# Shaping a minibinder against an LPS-assembly lipoprotein

The surface this binder covers, on an LPS-assembly lipoprotein from Hyphomicrobiales, is mostly helical and mixes hydrophobic side chains with charged ones. The binder is a three-helix protein of 66 residues. Every structure and outcome here is a model's prediction of the interface, with no laboratory measurement behind it.

Target sequence: MSRGVAVLAALTFAGGLAGCFQPLYSEAAHPGLVEDLRAIEVEPIKDRIGHYLGDNLITALNGTGQTPTPKYKLTVTVTTASATPTVSSLTNVATSATMSAQARFTLNKADGGAQVLTGVADANASYDRSQQRYNDLRAARDAEIRLARSLSDEIALRLSAQLAGKTS

Starting binder: SSETRYKAYRFVLIFLLILERLAREGGSPEEIRRKFRKALEYLEENGNPELVKAFQEIFEAFLQQQ

The predicted pose of the binder on its target:
């Protein structure tokens, strides 16, 4: 069994581990860890995808949406693009579309604006097109939500790695 | 060092929360492997090989506790 399959199988079992990690995150977590993550102020991000991304980042970093006196500011700019590989009126079957997004982000210290980290996160999401207008719009919106979630994961990982590597 | 190991543990916890969410949402094995490669890339960018080693050891230990 390859390592990829073993990791996937473990993650299937780990579906219940979210509850185990919550007590660990709230009880056994070092106070500095929690406060460092909560000390990142997420600046408002433009557009619908930016709203989703901002909400996801706030949830991932502090969980409650409350920011104590911030030590860092996170600025994010998101760009999106869509592509429809094939549209077929002959089959009258929903075709697929691909939405892609790139988030450029910068973490600065709140006190003097010194840049701590800059980077780029990318994501892609596909959805099925529908001839019914409502279903088509809903599918596109669901894809935007998936894009924002994927971008927030990468940004949160990058920020966490930075804070883990630089504290001493 | 114990400080570096503690920081690796913090990172593993965040990473496991992301993986758990992906598993609940039906994430593909390829997407999971991509997230793992990105996590390693980000840790390596900090230039602390002790941190990378600690992350791998702690993550493997979590996988073995199935």
């Amino acid at each position: 069994m390859s390592r990829g399959v073993a990791v996937l199988a473990a993650l299937t079992f780990a579906g219940g581990l979210a509850g185990c990690f919550q007590p660990l995150y709230s009880e056994a977590a070092h106070p500095g860890l929690v406060e460092d993550l909560r000390a990142i102020e997420v600046e408002p991000i433009k557009d619908r995808i930016g709203h989703y991304l901002g909400d996801n980042l706030i949830t991932a970093l502090n969980g409650t949406g409350q920011t104590p006196t911030p030590k860092y500011k996170l600025t994010v700019t998101v760009t999106t693009a869509s592509a429809t590989p094939t549209v077929s009126s002959l089959t009258n079957v929903a075709t697929s579309a691909t939405m892609s997004a790139q988030a450029r982000f910068t973490l600065n210290k709140a006190d003097g604006g010194a840049q701590v980290l800059t980077g780029v996160a990318d994501a892609n999401a596909s959805y099925d097109r529908s001839q019914q207008r409502y279903n088509d719009l809903r599918a596109a919106r669901d894809a935007e939500i998936r894009l924002a979630r994927s971008l927030s994961d990468e940004i949160a990982l990058r920020l966490s790695a930075q804070l883990a590597g630089k504290t001493s | 060092s114990s400080e570096t190991r503690y920081k690796a543990y913090r990172f593993v916890l965040i990473f496991l929360l992301i993986l758990e969410r992906l598993a609940r949402e039906g994430g593909s094995p390829e997407e999971i492997r991509r997230k793992f490669r990105k996590a390693l890339e980000y840790l390596e960018e900090n230039g602390n090989p002790e941190l990378v080693k600690a992350f791998q050891e702690i993550f493997e230990a979590f996988l073995q506790q199935q």

Each step mutates the template, meaning the best design so far, and is judged against it.

## 1. K7R

What does K7R do in the binder's first helix? It is predicted to be tolerated, without a gain, so the template stays. Lysine rests against target A164 and T167 and hydrogen-bonds to T167. Arginine keeps the charge and both neighbors but bonds to the target's K166 backbone as the binder shifts, apparently an even trade.

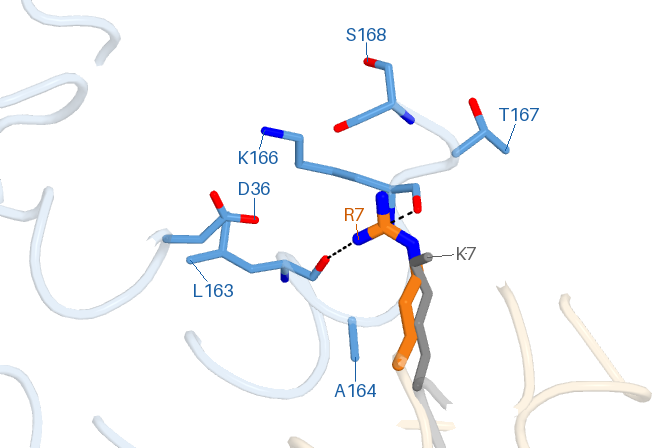
K7R near target A164, K166 and T167, with the old side chain gray, the new one orange and target residues blue. Only one of the repeated predictions is pictured each time, with dashes for its possible hydrogen bonds; only those that persist from model to model count as bonds in the text.

## 2. I14F and L22R

How do I14F and L22R fare together in helix 1? Predicted binding is weaker, and both are dropped. Binder I14 touches target L37, while L22 has no regular partner. The model cannot place the mutant reliably, so the effects of the added ring and the added charge cannot be separated.

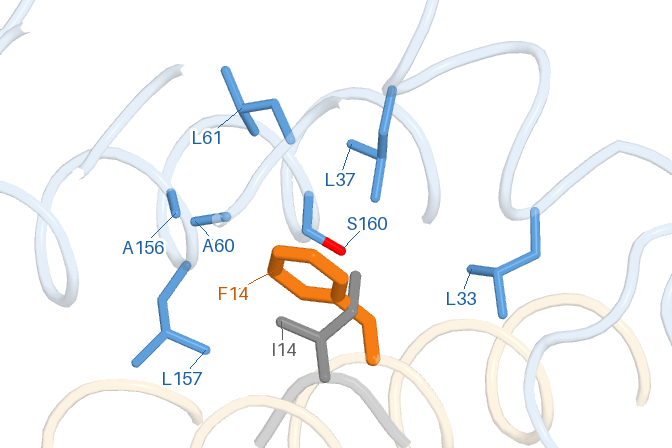
I14F among target L37, A156 and S160.

## 3. R21E and L51M

What happens with R21E in helix 1 and L51M in helix 3? The pair is predicted to be damaging and is set aside. Binder R21 forms a salt bridge with target D153, though it also lies near the positive R149, and binder L51 meets target A164. The mutant's placement is uncertain. Glutamate might be repelled by D153, but the methionine could also contribute.

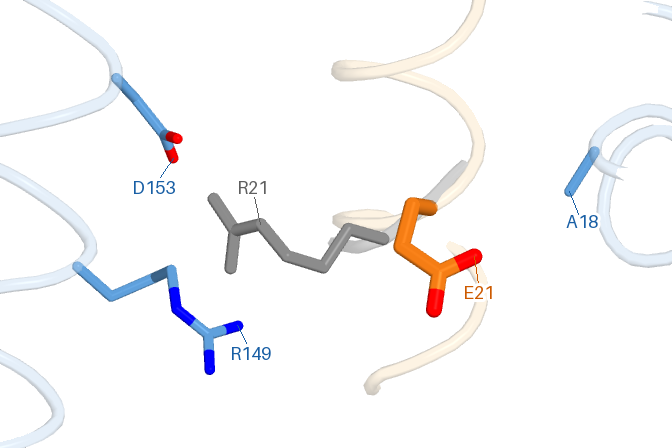
R21E near target R149 and D153, with the variant laid onto the earlier design's pose.

## 4. F11I and I32K

How does the binder respond to F11I in helix 1 with I32K in helix 2? It is less likely to bind, by the model, and the template stands. Binder F11 covers target L157, S160 and A161, while binder I32 touches target L11. No dependable arrangement emerges for the mutant. Either losing the ring or putting a charge beside leucine could cost hydrophobic contact.

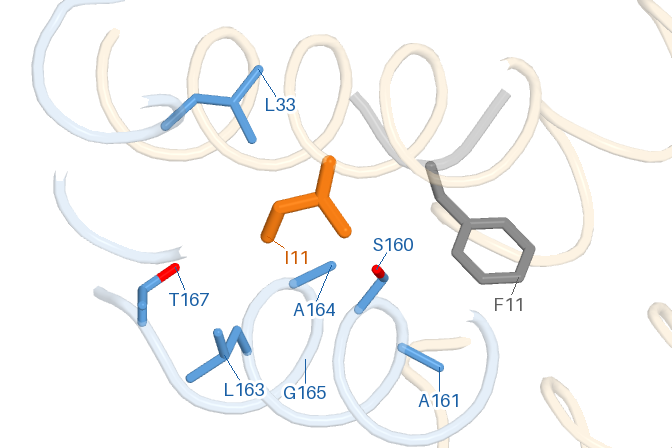
F11I near target S160 and A161, with the variant laid onto the earlier design's pose.

## 5. K7R and I14F

What comes of combining K7R with I14F? Predicted binding is stronger, and this becomes the template. Binder R7 again bonds to the target's K166 backbone. Where isoleucine reaches only target L37, phenylalanine spans L37, A156 and S160, linking two target helices.

Since K7R alone changes little, the ring's broader coverage probably supplies the gain, at least alongside R7. That also casts suspicion on L22R in step 2.

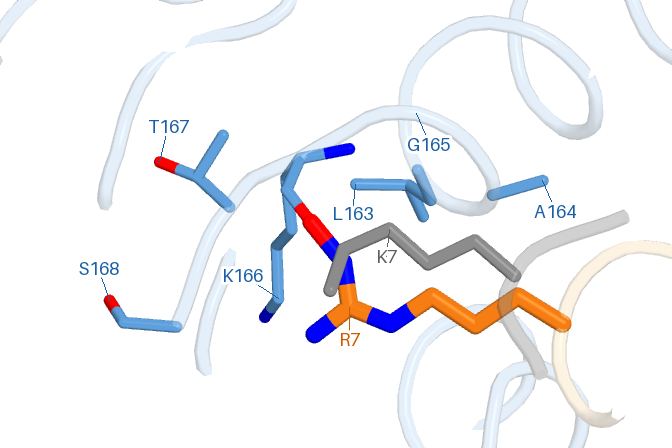
K7R beside target A164, K166 and T167.

## 6. R10Q and F11L

What about the helix 1 neighbors R10Q and F11L? They are predicted to be advantageous, and both join the template. Glutamine keeps arginine's contact with target L33 and adds a hydrogen bond to its backbone. Leucine retains the ring's contacts with target S160, A161 and A164 and also reaches L33.

The binder shifts, with R7 gaining a salt bridge to target D36 and a bond to the L163 backbone, and I18 gaining contact with D153. Binder K35 loses its bridge to target D153, and binder N46 leaves G165. The new seating may explain the gain, but neither mutation can take sole credit.

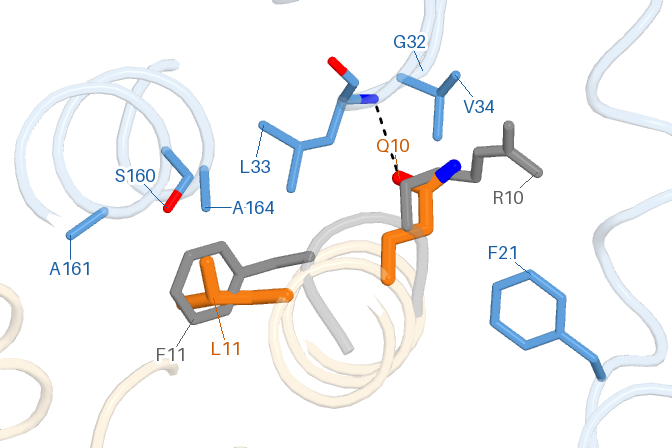
R10Q and F11L near target L33, S160, A161 and A164.

## 7. I18V

Does the one-carbon trim of I18V matter in helix 1? Predicted binding is much weaker, so isoleucine stays. Both side chains touch target D153 and L157, though the binder moves. The contacts do not explain so large a loss; valine may simply fill the space less well.

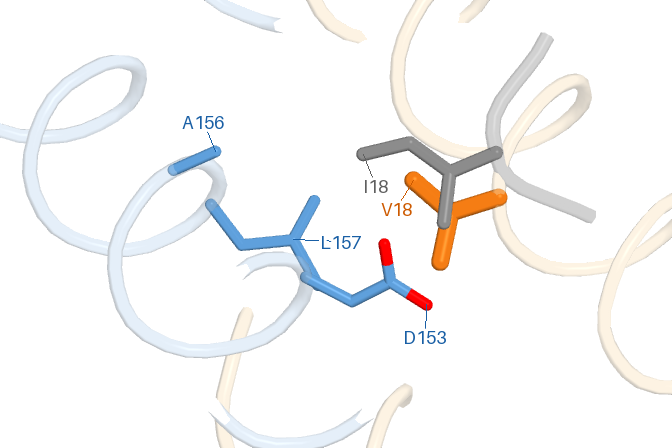
I18V against target D153 and L157.

## 8. Y42L

How does helix 2 take Y42L? The mutation is predicted to be tolerated, but brings no advantage and is not kept. Tyrosine hydrogen-bonds to target E154 and lies against L157 and R158. Leucine lacks the hydroxyl for that bond and meets target L117, R158 and Q162. New contacts elsewhere, including binder Y9 with target L24, may offset what is lost.

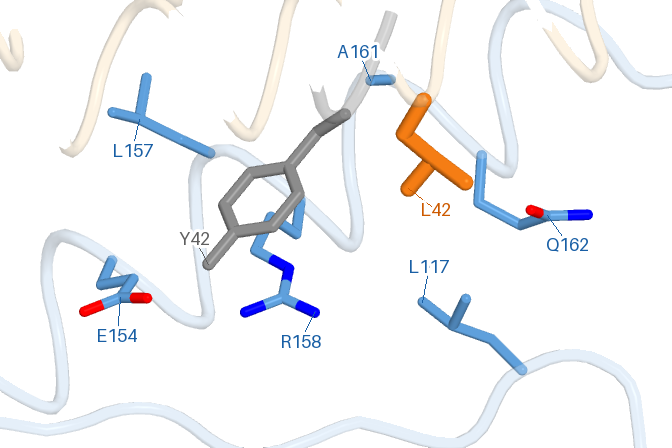
Y42L among target L117, E154, L157, R158 and Q162.

## 9. F14H and K35R

What follows from F14H in helix 1 and K35R in helix 2? The design is far less likely to bind, by the model, and is discarded. Histidine gives up phenylalanine's hold on target L37 and only grazes A156 and L157, while binder I18 loses L157. At binder position 35, the salt bridge moves from target E154 to D153. A smaller, more polar ring plausibly suits this hydrophobic patch poorly, although K35R may share the blame.

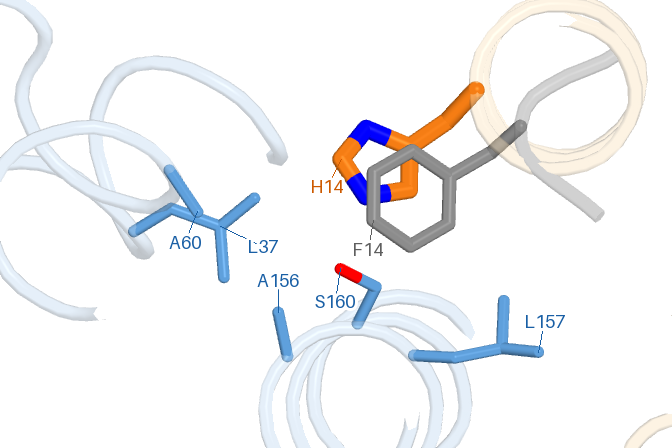
F14H near target L37, A156 and L157.

## 10. F14Y

What does the extra hydroxyl of F14Y do? It is predicted to be damaging, and phenylalanine remains. Tyrosine keeps target L37 and S160 and hydrogen-bonds to the A60 backbone, but loses A156. The new bond may not repay the cost of taking a polar group out of water and fitting it into this site.

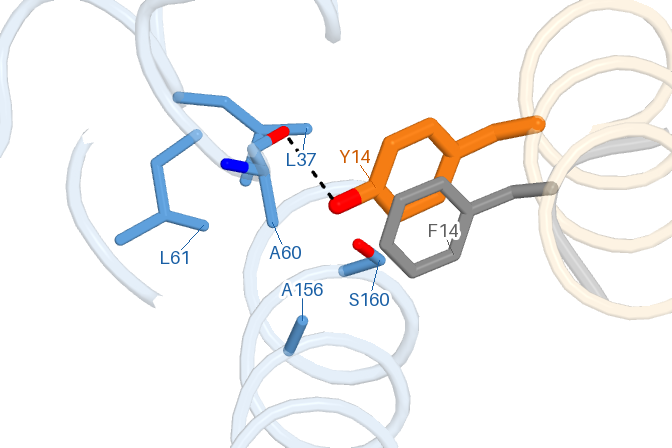
F14Y among target L37, A60, A156 and S160.

## 11. R7V and N48L

How do R7V in helix 1 and N48L in a loop work out? Predicted binding is much weaker, and neither is adopted. Valine cannot reproduce arginine's bridge to target D36 or its side-chain bond to the L163 backbone, whereas binder N48 only brushes target G165. That makes R7V the likelier cause, but the mutations come together and the model finds no reliable fit.

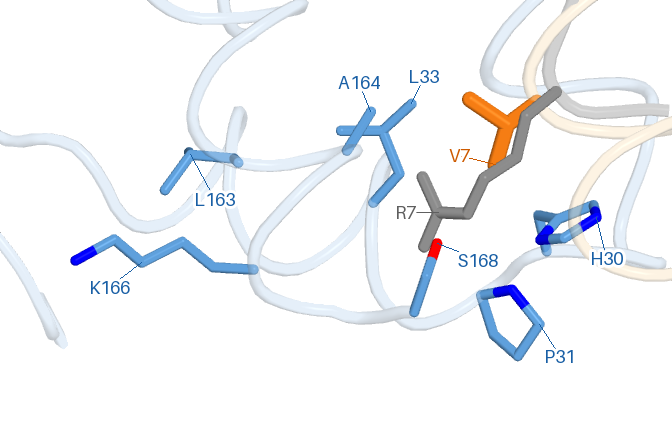
R7V near target L33, L163 and A164.

## 12. A23K and R33F

What is the effect of A23K in helix 1 with R33F in helix 2? The binder is less likely to bind, by the model, so the template holds. Neither position touches the target consistently, before or after, which leaves the loss unexplained by contacts.

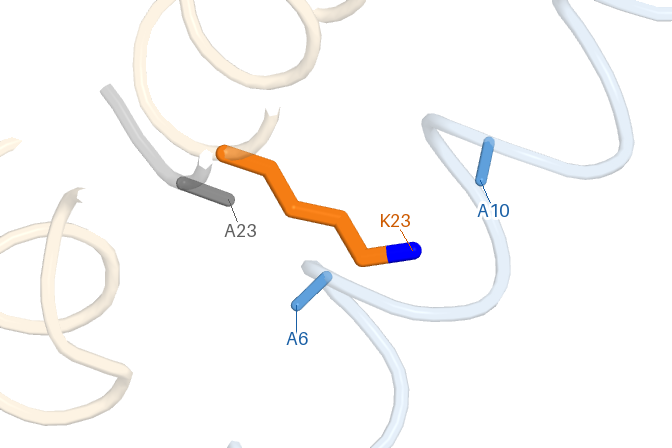
A23K with target A6 and A10.

## 13. L51Y and F62Y

What happens when L51Y and F62Y put tyrosines in helix 3? The pair is predicted to be severely damaging and is dropped. Binder L51 sits against target A164, and F62 has no persistent partner in this template. The mutant cannot be positioned with confidence. Tyrosine might crowd A164, or either change might disturb the binder's own helices.

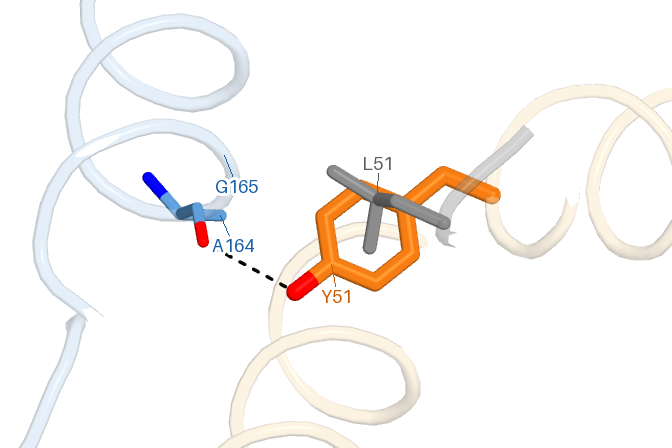
L51Y beside target A164 and G165.

## 14. I18P

How does helix 1 respond to I18P? Predicted binding is far weaker, and isoleucine is retained. Its contacts with target D153 and L157 give way to an unresolved placement. Proline lacks the backbone hydrogen a helix needs, so it probably distorts the helix as well as filling less space.

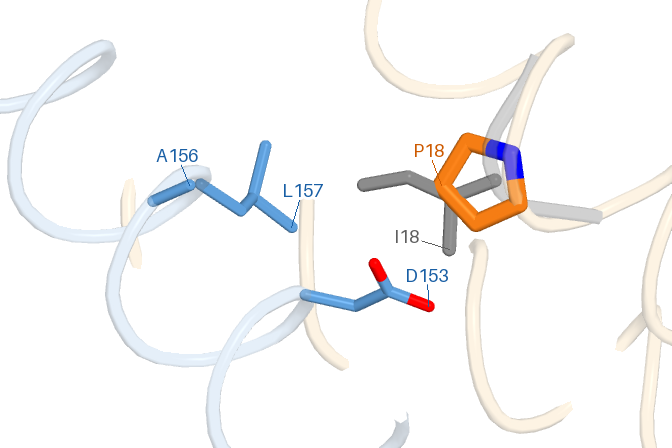
I18P near target D153 and L157.

## 15. F14Y and R21Q

What if F14Y comes with R21Q in the same helix? The result is much less likely to bind, by the model, and is not kept. Tyrosine touches target Y25, L37, A156 and S160 and again bonds to the A60 backbone. Glutamine loses arginine's bridge to target D153 and only skims R149.

The loss exceeds that of F14Y alone, suggesting that R21 is useful despite the like charge nearby, and that a new bridge from binder K35 to D153 is no substitute.

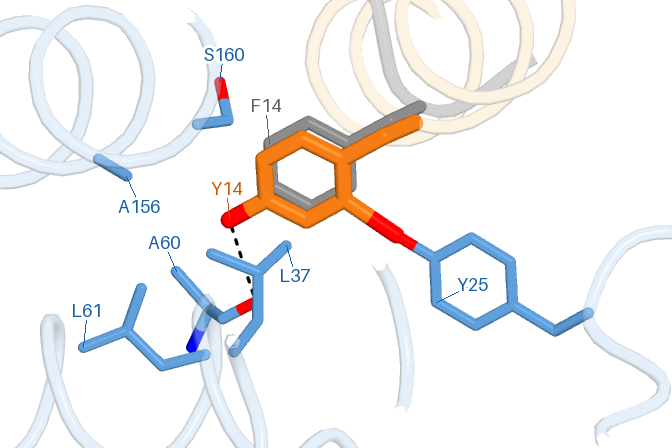
F14Y among target Y25, L37, A60, A156 and S160.

## 16. L17A

What does shortening a helix 1 side chain with L17A do? Predicted binding is much stronger, and the mutant becomes the template. Neither leucine nor alanine holds a lasting contact with the target, so contacts cannot account for this. Alanine favors helices, and its small size may let the binder settle better, but that is conjecture.

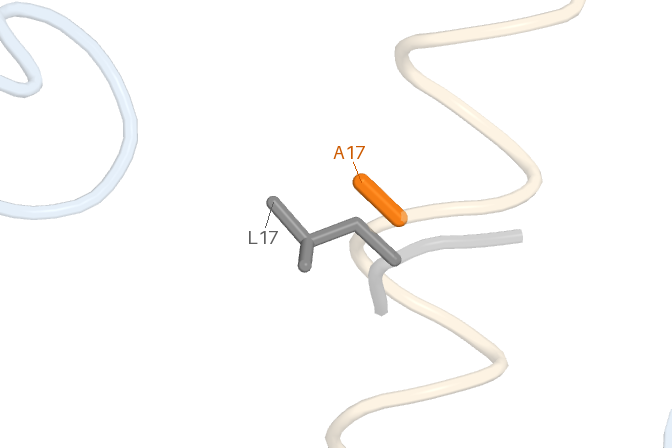
L17A, with no target residue close enough to be drawn.

## 17. L22R and Q65E

How do L22R in helix 1 and Q65E in helix 3 fare? They are predicted to be highly damaging, and the template stays. Unlike leucine, arginine reaches target R149 and D153, forming a salt bridge with the latter. Binder position 65 stays out of regular contact.

Meanwhile binder R21 moves away from target R149, and binder R7 loses its bridge to D36. The new arginine may unsettle the interface, which would fit step 2, although L22R is never tested alone.

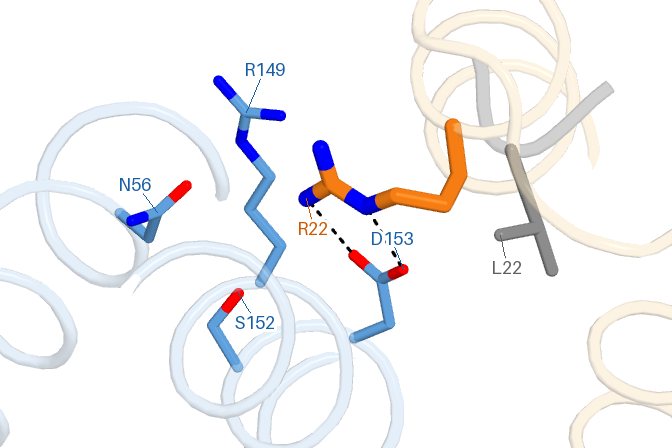
L22R near target R149 and D153.

## What this target wants

The best design comes from step 16 and carries K7R, R10Q, F11L, I14F and L17A. Its predicted binding is far stronger than the starting binder's, and the model is confident of its interface.

Final binder: SSETRYRAYQLVLFFLAILERLAREGGSPEEIRRKFRKALEYLEENGNPELVKAFQEIFEAFLQQQ

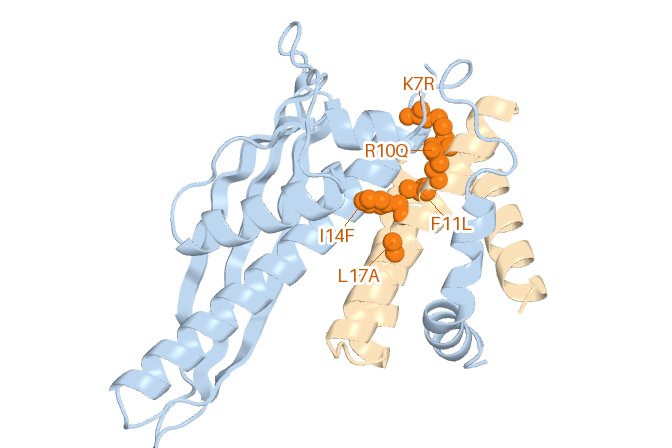
The final complex, with the target pale blue, the binder pale orange and side chains that differ from the start as orange spheres.

The predictions favor a hydrophobic stripe along binder helix 1: leucine at 11 against target L33, A161 and A164, phenylalanine at 14 across L37, A156 and S160, and isoleucine at 18 on D153 and L157. Alanine is preferred to leucine at binder position 17, despite making no steady contact.

Polar partners flank that stripe in the favored design. Binder R7 pairs with target D36, Q10 with the L33 backbone, and R21 with D153. Binder position 42, beside target R158, accepts tyrosine or leucine.

The predictions disfavor tyrosine at binder position 14 and valine or proline at 18. Evidence from paired mutations also argues, less firmly, against histidine at 14, arginine at 22, replacing L51, or removing the positive charge at 7 or 21. An added hydrogen bond or salt bridge does not by itself ensure stronger predicted binding.